# Mutations at the interface of an antibody Fv and a DUF7673 protein

The starting design is an antibody Fv that sits on a largely helical surface of its target, a DUF7673 domain-containing protein from Methylomonas.

Target sequence: MPTSAPIAVDALLQQLFEIDNERQVVTEAGIPALMRLADVAERDSGQANTVRCFLLGLYNGYRFPFNLVRLRGLDTTLFDDCMAVLTLDARATAREIHQYLGDGGDRFERWAQGGAA

Starting design: VH: EVQLQQSGPELVKPGASVKISCKASGYTFTNNLMNWVKQSHGKSLEWIGDIFLFVGVPSYNQKFKARATLTVDKSSSTAYMELRSLTSEDSAVYYCVKWFTARSKELELYVWGTGTTVTVSS VL: DIVMTQSPASLAVSLGQRATISCRASKSLIKGNLNYLHWYQQKPGQPPKLLIYLAAILQSGVPVRFSGSGSGTDFTLNIHPVEEEDVATYYCQHDGGGRWTFGSGTKLEIK

Predicted structure:
């Protein structure tokens, strides 16, 4: 395709329509999944620790690098929720991950201090 | 077709609070972000924050975070913006603004509410 | 945060001539091959009215004498020919970063 050719108005509208649909679907799945994972992250279990570290990795990958193979230890429900949250964060980004939660800033920084609340 | 009807003008004293409503008609209220914008007379527009209508979770411009509260009542298709500890600098017109989806090929991307004038005077 | 610089602050244009309004962003407004920059017209006592979205797409019901151009960081709204009903303030707006940013406005007058 010529790199200097303008995109036709109809093509831009179709692209916008597809992006808007995808963002809506991803957001409607991802925010509830994030809320469920945030509840799990408050618990004191091996899976809860993995979920907490996964969420911290999305919050700040420099402070909290996350080893992806840890996801093998999650049951199917928690794994699927992690995938929905990752998709929300990467494909339908509207906010930083903690800003989807009402108390997210305080909650994530509490998790960063090394503890379940 | 789609309209955002806002509550009427408010005259309030410094230190008081105001709660502005924004009611959607002609479309499902719960699917997208509702935004709130302030316009002071003779000044540009300022974004206050947004709220996801289906979960009621807001986010805020840092400038307003301490004094603003965004909420939604899905049963009445109404969004609310409350602003506390008012000063004369809060005298402005306040708008709700919503992105309306193009899923039906309608091209109304942003619909602005009717506006609510808030006047803070002693 | 993205800084949006709109110029000029005011503009006087003769009927039938071209008005050109500029908006510059501190970083690229492109996301997914789309420019998330919108243009609004506001007349006194009214809410802003969307004219152009995604830099160049004309909103339904807006006269073709309005046009938008630009990409990345530099955007232009053109009005040609200028008519009496175009007396208004014009704003650019970016919404692609989770928070909204507005230009400071350009007041268009005739003459």
């Amino acid at each position: 395709m010529p790199t200097s050719a303008p995109i036709a108005v109809d093509a831009l509208l179709q692209q916008l329509f597809e992006i808007d649909n995808e963002r809506q679907v991803v957001t409607e799945a991802g925010i509830p999944a994030l809320m469920r994972l945030a509840d799990v992250a408050e618990r004191d279990s091996g899976q809860a620790n993995t979920v907490r570290c996964f969420l911290l990795g999305l919050y700040n990958g420099y402070r909290f690098p996350f080893n992806l193979v840890r996801l093998r230890g999650l049951d199917t429900t928690l794994f699927d929720d992690c995938m929905a949250v990752l998709t929300l964060d990467a494909r339908a980004t509207a906010r930083e991950i903690h800003q989807y939660l009402g108390d997210g800033g305080d909650r994530f920084e509490r998790w960063a201090q090394g503890g379940a609340a | 077709e789609v309209q955002l009807q806002q509550s009427g003008p408010e005259l309030v004293k410094p230190g008081a609070s105001v709660k502005i409503s924004c009611k959607a008609s002609g479309y499902t209220f719960t699917n997208n972000l509702m935004n709130w914008v302030k316009q002071s007379h003779g000044k540009s527009l300022e974004w206050i924050g947004d709220i996801f209508l289906f979960v009621g979770v807001p986010s805020y411009n840092q400038k307003f975070k301490a004094r603003a509260t965004l909420t939604v009542d899905k049963s009445s298709s109404t969004a609310y913006m409350e602003l506390r500890s008012l000063t004369s600098e809060d005298s402005a017109v306040y708008y709700c603004v919503k992105w309306f989806t193009a899923r039906s090929k309608e091209l109304e991307l942003y619909v602005w509410g009717t506006g609510t004038t808030v006047t803070v005077s002693s | 945060d993205i800084v949006m610089t709109q110029s000029p602050a005011s503009l006087a244009v003769s009927l039938g001539q071209r008005a050109t309004i500029s908006c510059r962003a501190s970083k690229s407004l492109i996301k997914g091959n789309l420019n998330y920059l919108h243009w609004y017209q506001q007349k006194p006592g009214q809410p802003p009215k969307l004219l152009i979205y995604l830099a160049a797409i004309l909103q339904s019901g807006v006269p073709v004498r309005f046009s938008g151009s630009g990409s990345g960081t530099d955007f232009t709204l053109n009005i040609h020919p200028v008519e009496e009903e175009d007396v208004a303030t014009y704003y650019c707006q970016h919404d692609g970063g989770g928070r909204w940013t507005f230009g400071s406005g350009t007041k268009l007058e005739i003459k």

All structures and binding effects described here are computed predictions, not laboratory measurements. Binder residues are marked HC (heavy chain) or LC (light chain), unmarked residues belong to the target, and numbering is sequential along each chain.

In CDR-H2, HC F52, HC V55 and HC V57 cover a patch around target I31, M35 and Y100, while HC D50 forms a salt bridge with R95. In CDR-H3, HC W99 lies against L16 and hydrogen-bonds to D20. The light chain meets the helix bearing L12, L13, Q15 and L16. Each design is made from and compared with the best so far, called the reference.

## Design 1: HC F52→Y and LC N33→F

Together, HC F52→Y and LC N33→F are predicted to be harmless but offer no gain, so the reference stands. The tyrosine meets the same T27, I31, R95 and Y100 as the phenylalanine, suggesting that its hydroxyl adds little. In CDR-L1, the mutation removes only a marginal contact with Q15.

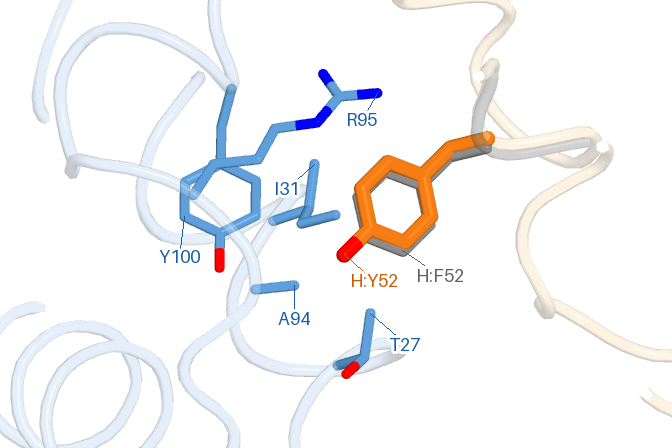
HC F52→Y is shown with the old side chain in gray, the new one in orange, and target residues including I31, R95 and Y100 in blue. Only one of the repeated predictions is pictured each time, with dashes for its possible hydrogen bonds; the text follows the consensus of the predictions, so the two can differ.

## Design 2: HC V57→I and LC L54→R

With HC V57→I and LC L54→R, predicted affinity is much lower. In the reference, HC V57 rests against Y100 and L101, and LC L54 in CDR-L2 against L16. A charge beside that target leucine could be costly, but the complex cannot be modelled reliably, so the cause remains open.

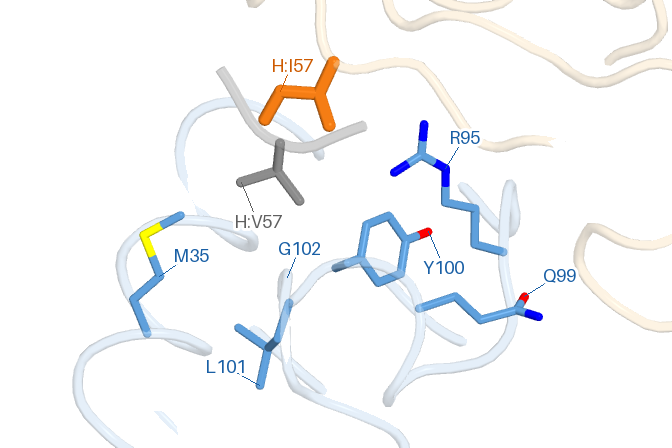
HC V57→I is shown near target M35, R95, Y100 and L101.

## Design 3: HC V57→T and LC G32→R

The combination of HC V57→T and LC G32→R is strongly favored by the calculation and becomes the reference. Threonine is close to valine in shape but carries a hydroxyl. It keeps the backbone hydrogen bond to R95 and adds a hydrogen bond to the backbone of Y100.

In CDR-L1, LC R32 retains glycine's backbone bond to Q15, lies along I19 and forms a salt bridge with E22, although it approaches the positive R91. Either mutation, or both, could account for the gain.

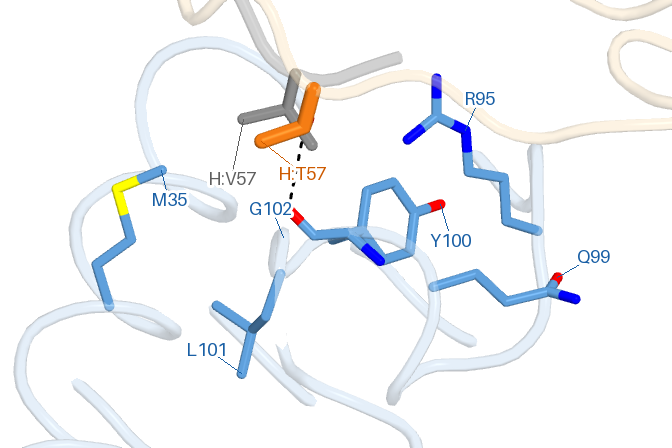
HC V57→T is shown with target R95, Q99, Y100 and L101.

## Design 4: HC T57→L and LC R32→D

Introducing HC T57→L and LC R32→D is predicted to be harmful. The leucine reaches M35 but gives up the hydrogen bond and packing with Y100. The aspartate keeps only the backbone bond to Q15, and its short, negative side chain seems a poor match for I19 and the acidic E22.

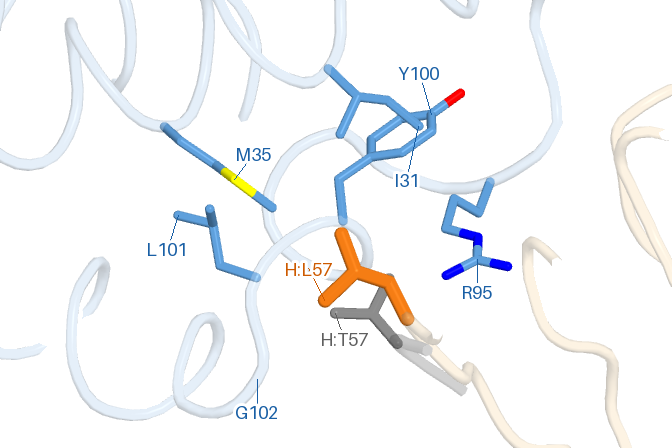
HC T57→L is shown among target I31, M35, R95 and Y100.

## Design 5: HC I51→W and LC Y53→I

Predicted affinity is far lower after HC I51→W and LC Y53→I. The framework residue LC Y53 covers L13, a contact the smaller isoleucine does not sustain. HC W51 only grazes R95, as its predecessor does, while neighboring HC F52 loses I31 and A94, perhaps because the added bulk shifts CDR-H2.

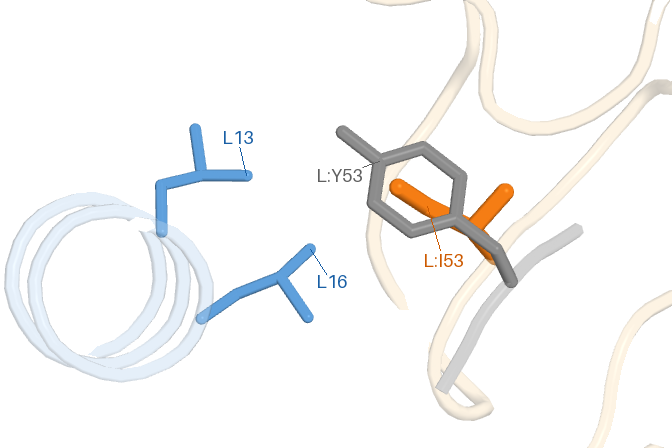
LC Y53→I is shown beside target L13 and L16.

## Design 6: HC L109→K and LC R32→G

Pairing HC L109→K with LC R32→G is strongly disfavored by the calculation. The return to glycine removes the E22 salt bridge and the I19 contact, and nearby LC L34 loses its packing with Q15, L16 and I19. In CDR-H3, HC K109 still meets L16 but brings a charge to a nonpolar contact, which may add to the penalty.

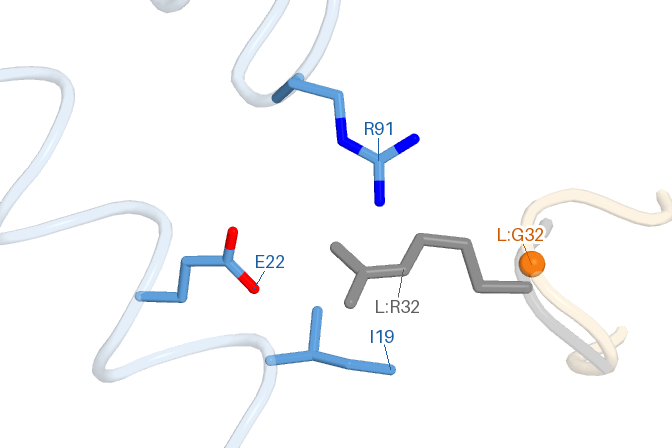
LC R32→G is shown with target I19, E22 and R91.

## Design 7: HC P58→R and LC G96→F

The pair HC P58→R and LC G96→F is predicted to be very harmful. HC P58 only brushes R95 and Q99, as LC G96 in CDR-L3 does R23, and the mutant has no dependable placement on the target. Proline and glycine often set loop shape, so distorted loops are a possible cause.

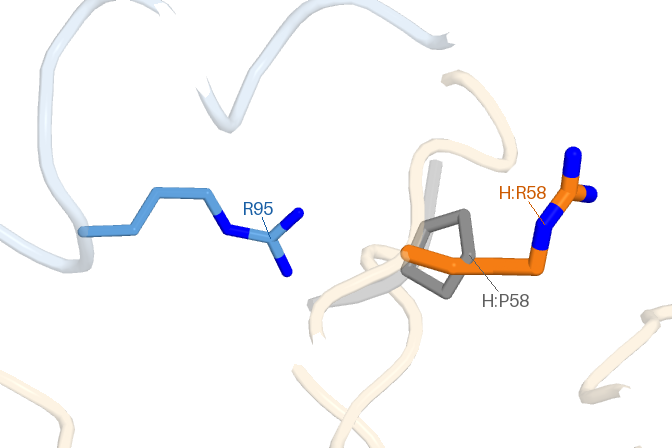
HC P58→R is shown next to target R95.

## Design 8: HC N32→E and HC A102→I

Predicted affinity is higher with HC N32→E and HC A102→I, and both are carried into the new reference. In CDR-H3, alanine hardly reaches F17 and D20, whereas isoleucine settles against L16 and F17. In CDR-H1, HC E32 makes only a faint new contact with Q24, but adjacent HC N31 gains a backbone hydrogen bond to E28 and contact with target I31. Fuller hydrophobic coverage is a plausible contributor, though the two mutations are not tested separately.

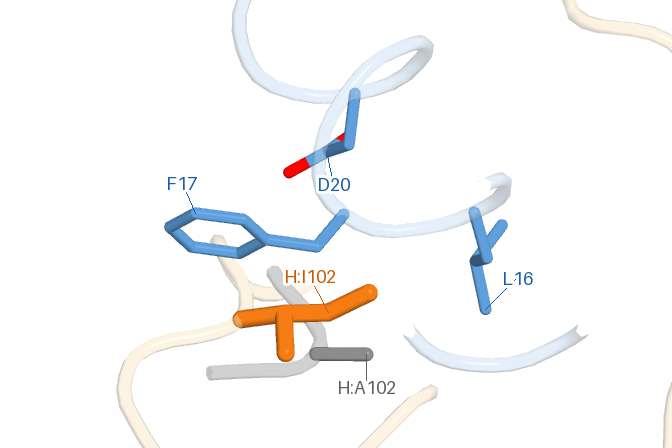
HC A102→I is shown with target L16, F17 and D20.

## Design 9: HC N31→T and LC Y36→W

HC N31→T with LC Y36→W leaves predicted affinity about the same, and neither is kept. The threonine touches T27 and E28 but lacks the backbone bond to E28. The larger ring of LC W36 turns glancing contacts with L16 and I19 into packing, while LC L34 loses L16. These gains and losses may cancel.

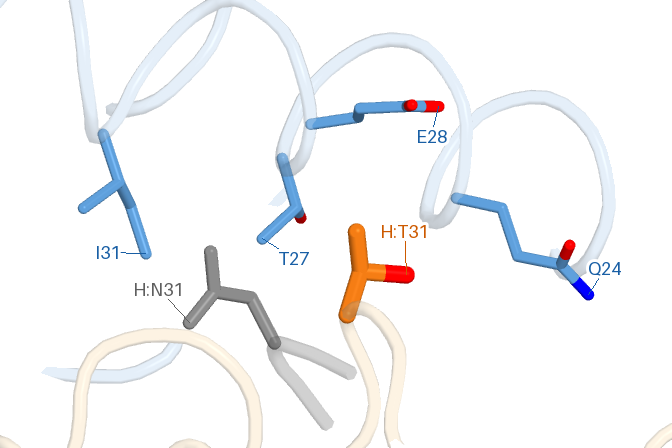
HC N31→T is shown near target Q24, T27, E28 and I31.

## Design 10: HC P58→L and LC G98→S

The calculation heavily disfavors HC P58→L combined with LC G98→S. Both original residues are peripheral, with LC G98 just skimming T93 and A94, and no trustworthy model of the new contacts emerges. As in design 7, the same proline and a CDR-L3 glycine are replaced together, which hints at an effect on loop conformation.

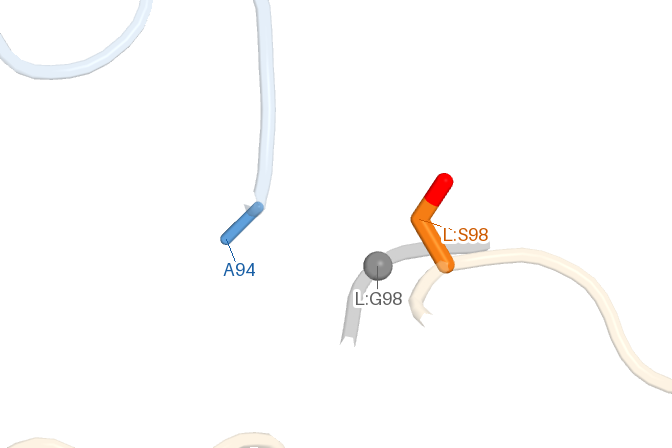
LC G98→S is shown beside target A94.

## Design 11: HC S104→R and HC L109→Y

With HC S104→R and HC L109→Y, predicted affinity is much lower. HC position 104 has no stable target contact before or after, and HC position 109 stays at the fringe of L16. The effect appears indirect: HC W99, in the same loop, loses both L16 and its hydrogen bond to D20, and HC V55 loses M35.

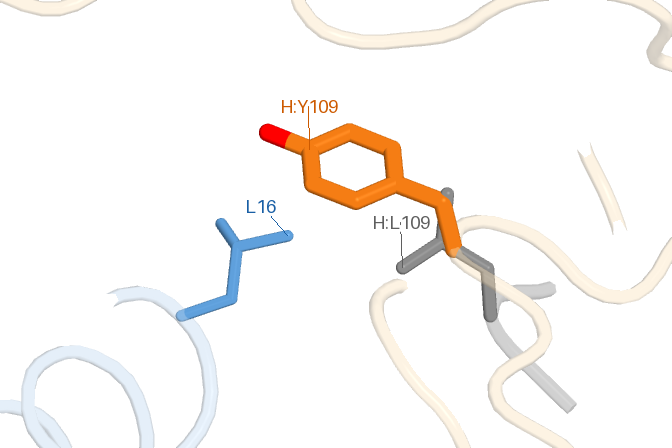
HC L109→Y is shown with target L16.

## Design 12: HC F29→S and HC L109→Y

Combining HC F29→S with HC L109→Y is predicted to be severely harmful. Neither new residue holds a target contact, yet HC N31 loses its bond to E28 and HC W99 again loses L16. HC F29 may support CDR-H1 from within. The recurring loss at HC W99 suggests that the tyrosine disturbs CDR-H3, although it is never tested alone.

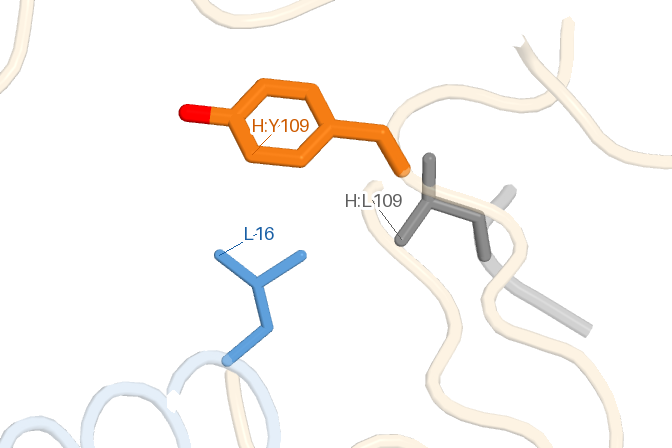
Target L16 is drawn alongside HC L109→Y.

## Design 13: HC F54→M and HC R103→T

The design carrying HC F54→M and HC R103→T is disfavored by the calculation. Neither position steadily engages the target in the current reference or the mutant. Elsewhere, HC N31 loses target I31 and LC R32 loses its backbone bond to Q15, but the contacts give no direct explanation.

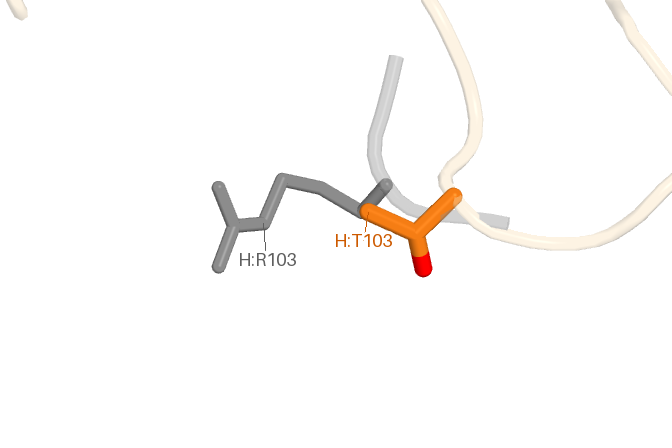
HC R103→T is shown with no target residue close enough to draw.

## Design 14: HC N31→S and HC I102→Y

Predicted affinity is lower for HC N31→S with HC I102→Y. Like threonine in design 9, the serine contacts T27 and E28 without the backbone hydrogen bond. The tyrosine trades isoleucine's packing against L16 and F17 for a light touch on F17, suggesting that a long, flat side chain fits this patch less well.

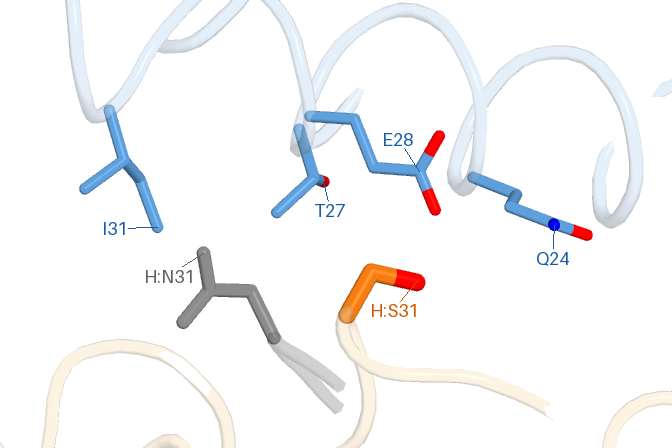
HC N31→S is shown with target Q24, T27, E28 and I31.

## Design 15: HC T57→I and LC I57→P

Together, HC T57→I and LC I57→P are predicted to be harmful. HC I57 contacts M35 and Y100 and keeps the backbone bond to R95, but it has no hydroxyl to offer the Y100 backbone. HC N31 also loses its bond to E28. LC P57 preserves the L12 contact, though proline may constrain CDR-L2.

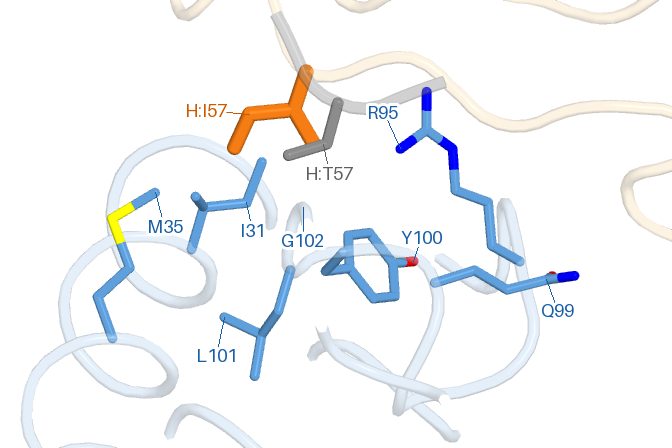
HC T57→I is shown among target M35, R95, Y100 and L101.

## The final design and what the target favors

Design 8 is the best overall, with predicted affinity much higher than at the start and an interface modelled with moderate confidence. It carries HC N32→E, HC V57→T, HC A102→I and LC G32→R.

Final design: VH: EVQLQQSGPELVKPGASVKISCKASGYTFTNELMNWVKQSHGKSLEWIGDIFLFVGTPSYNQKFKARATLTVDKSSSTAYMELRSLTSEDSAVYYCVKWFTIRSKELELYVWGTGTTVTVSS VL: DIVMTQSPASLAVSLGQRATISCRASKSLIKRNLNYLHWYQQKPGQPPKLLIYLAAILQSGVPVRFSGSGSGTDFTLNIHPVEEEDVATYYCQHDGGGRWTFGSGTKLEIK

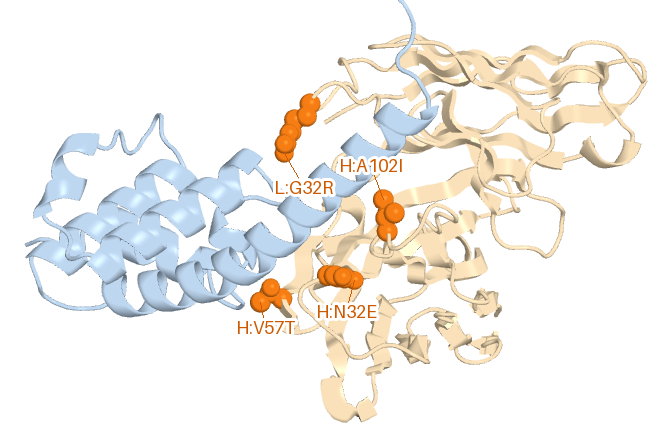
The whole final complex is shown with the target in pale blue, the binder in pale orange and the side chains that differ from the start as orange spheres.

Because mutations come in pairs, preferences at single positions are inferences. Around target I31, M35, R95 and Y100, the predictions favor an aromatic ring at HC 52 and a small hydrogen-bonding side chain at HC 57, alongside the retained acidic HC D50 and nonpolar HC V55. Along L12, L13, L16 and F17, they favor hydrophobic cover from HC W99, a branched aliphatic residue at HC 102, and LC L34, LC Y53, LC L54 and LC I57. A long, positive side chain at LC 32 suits I19 and E22, while HC W99 and the HC N31 backbone supply hydrogen bonds to D20 and E28.

The predictions disfavor designs that put a charge beside L16, glycine or aspartate at LC 32, or a larger nonpolar residue at HC 57. They also favor preserving residues that may shape the loops despite little target contact, namely HC F29, HC P58, HC L109, LC G96 and LC G98.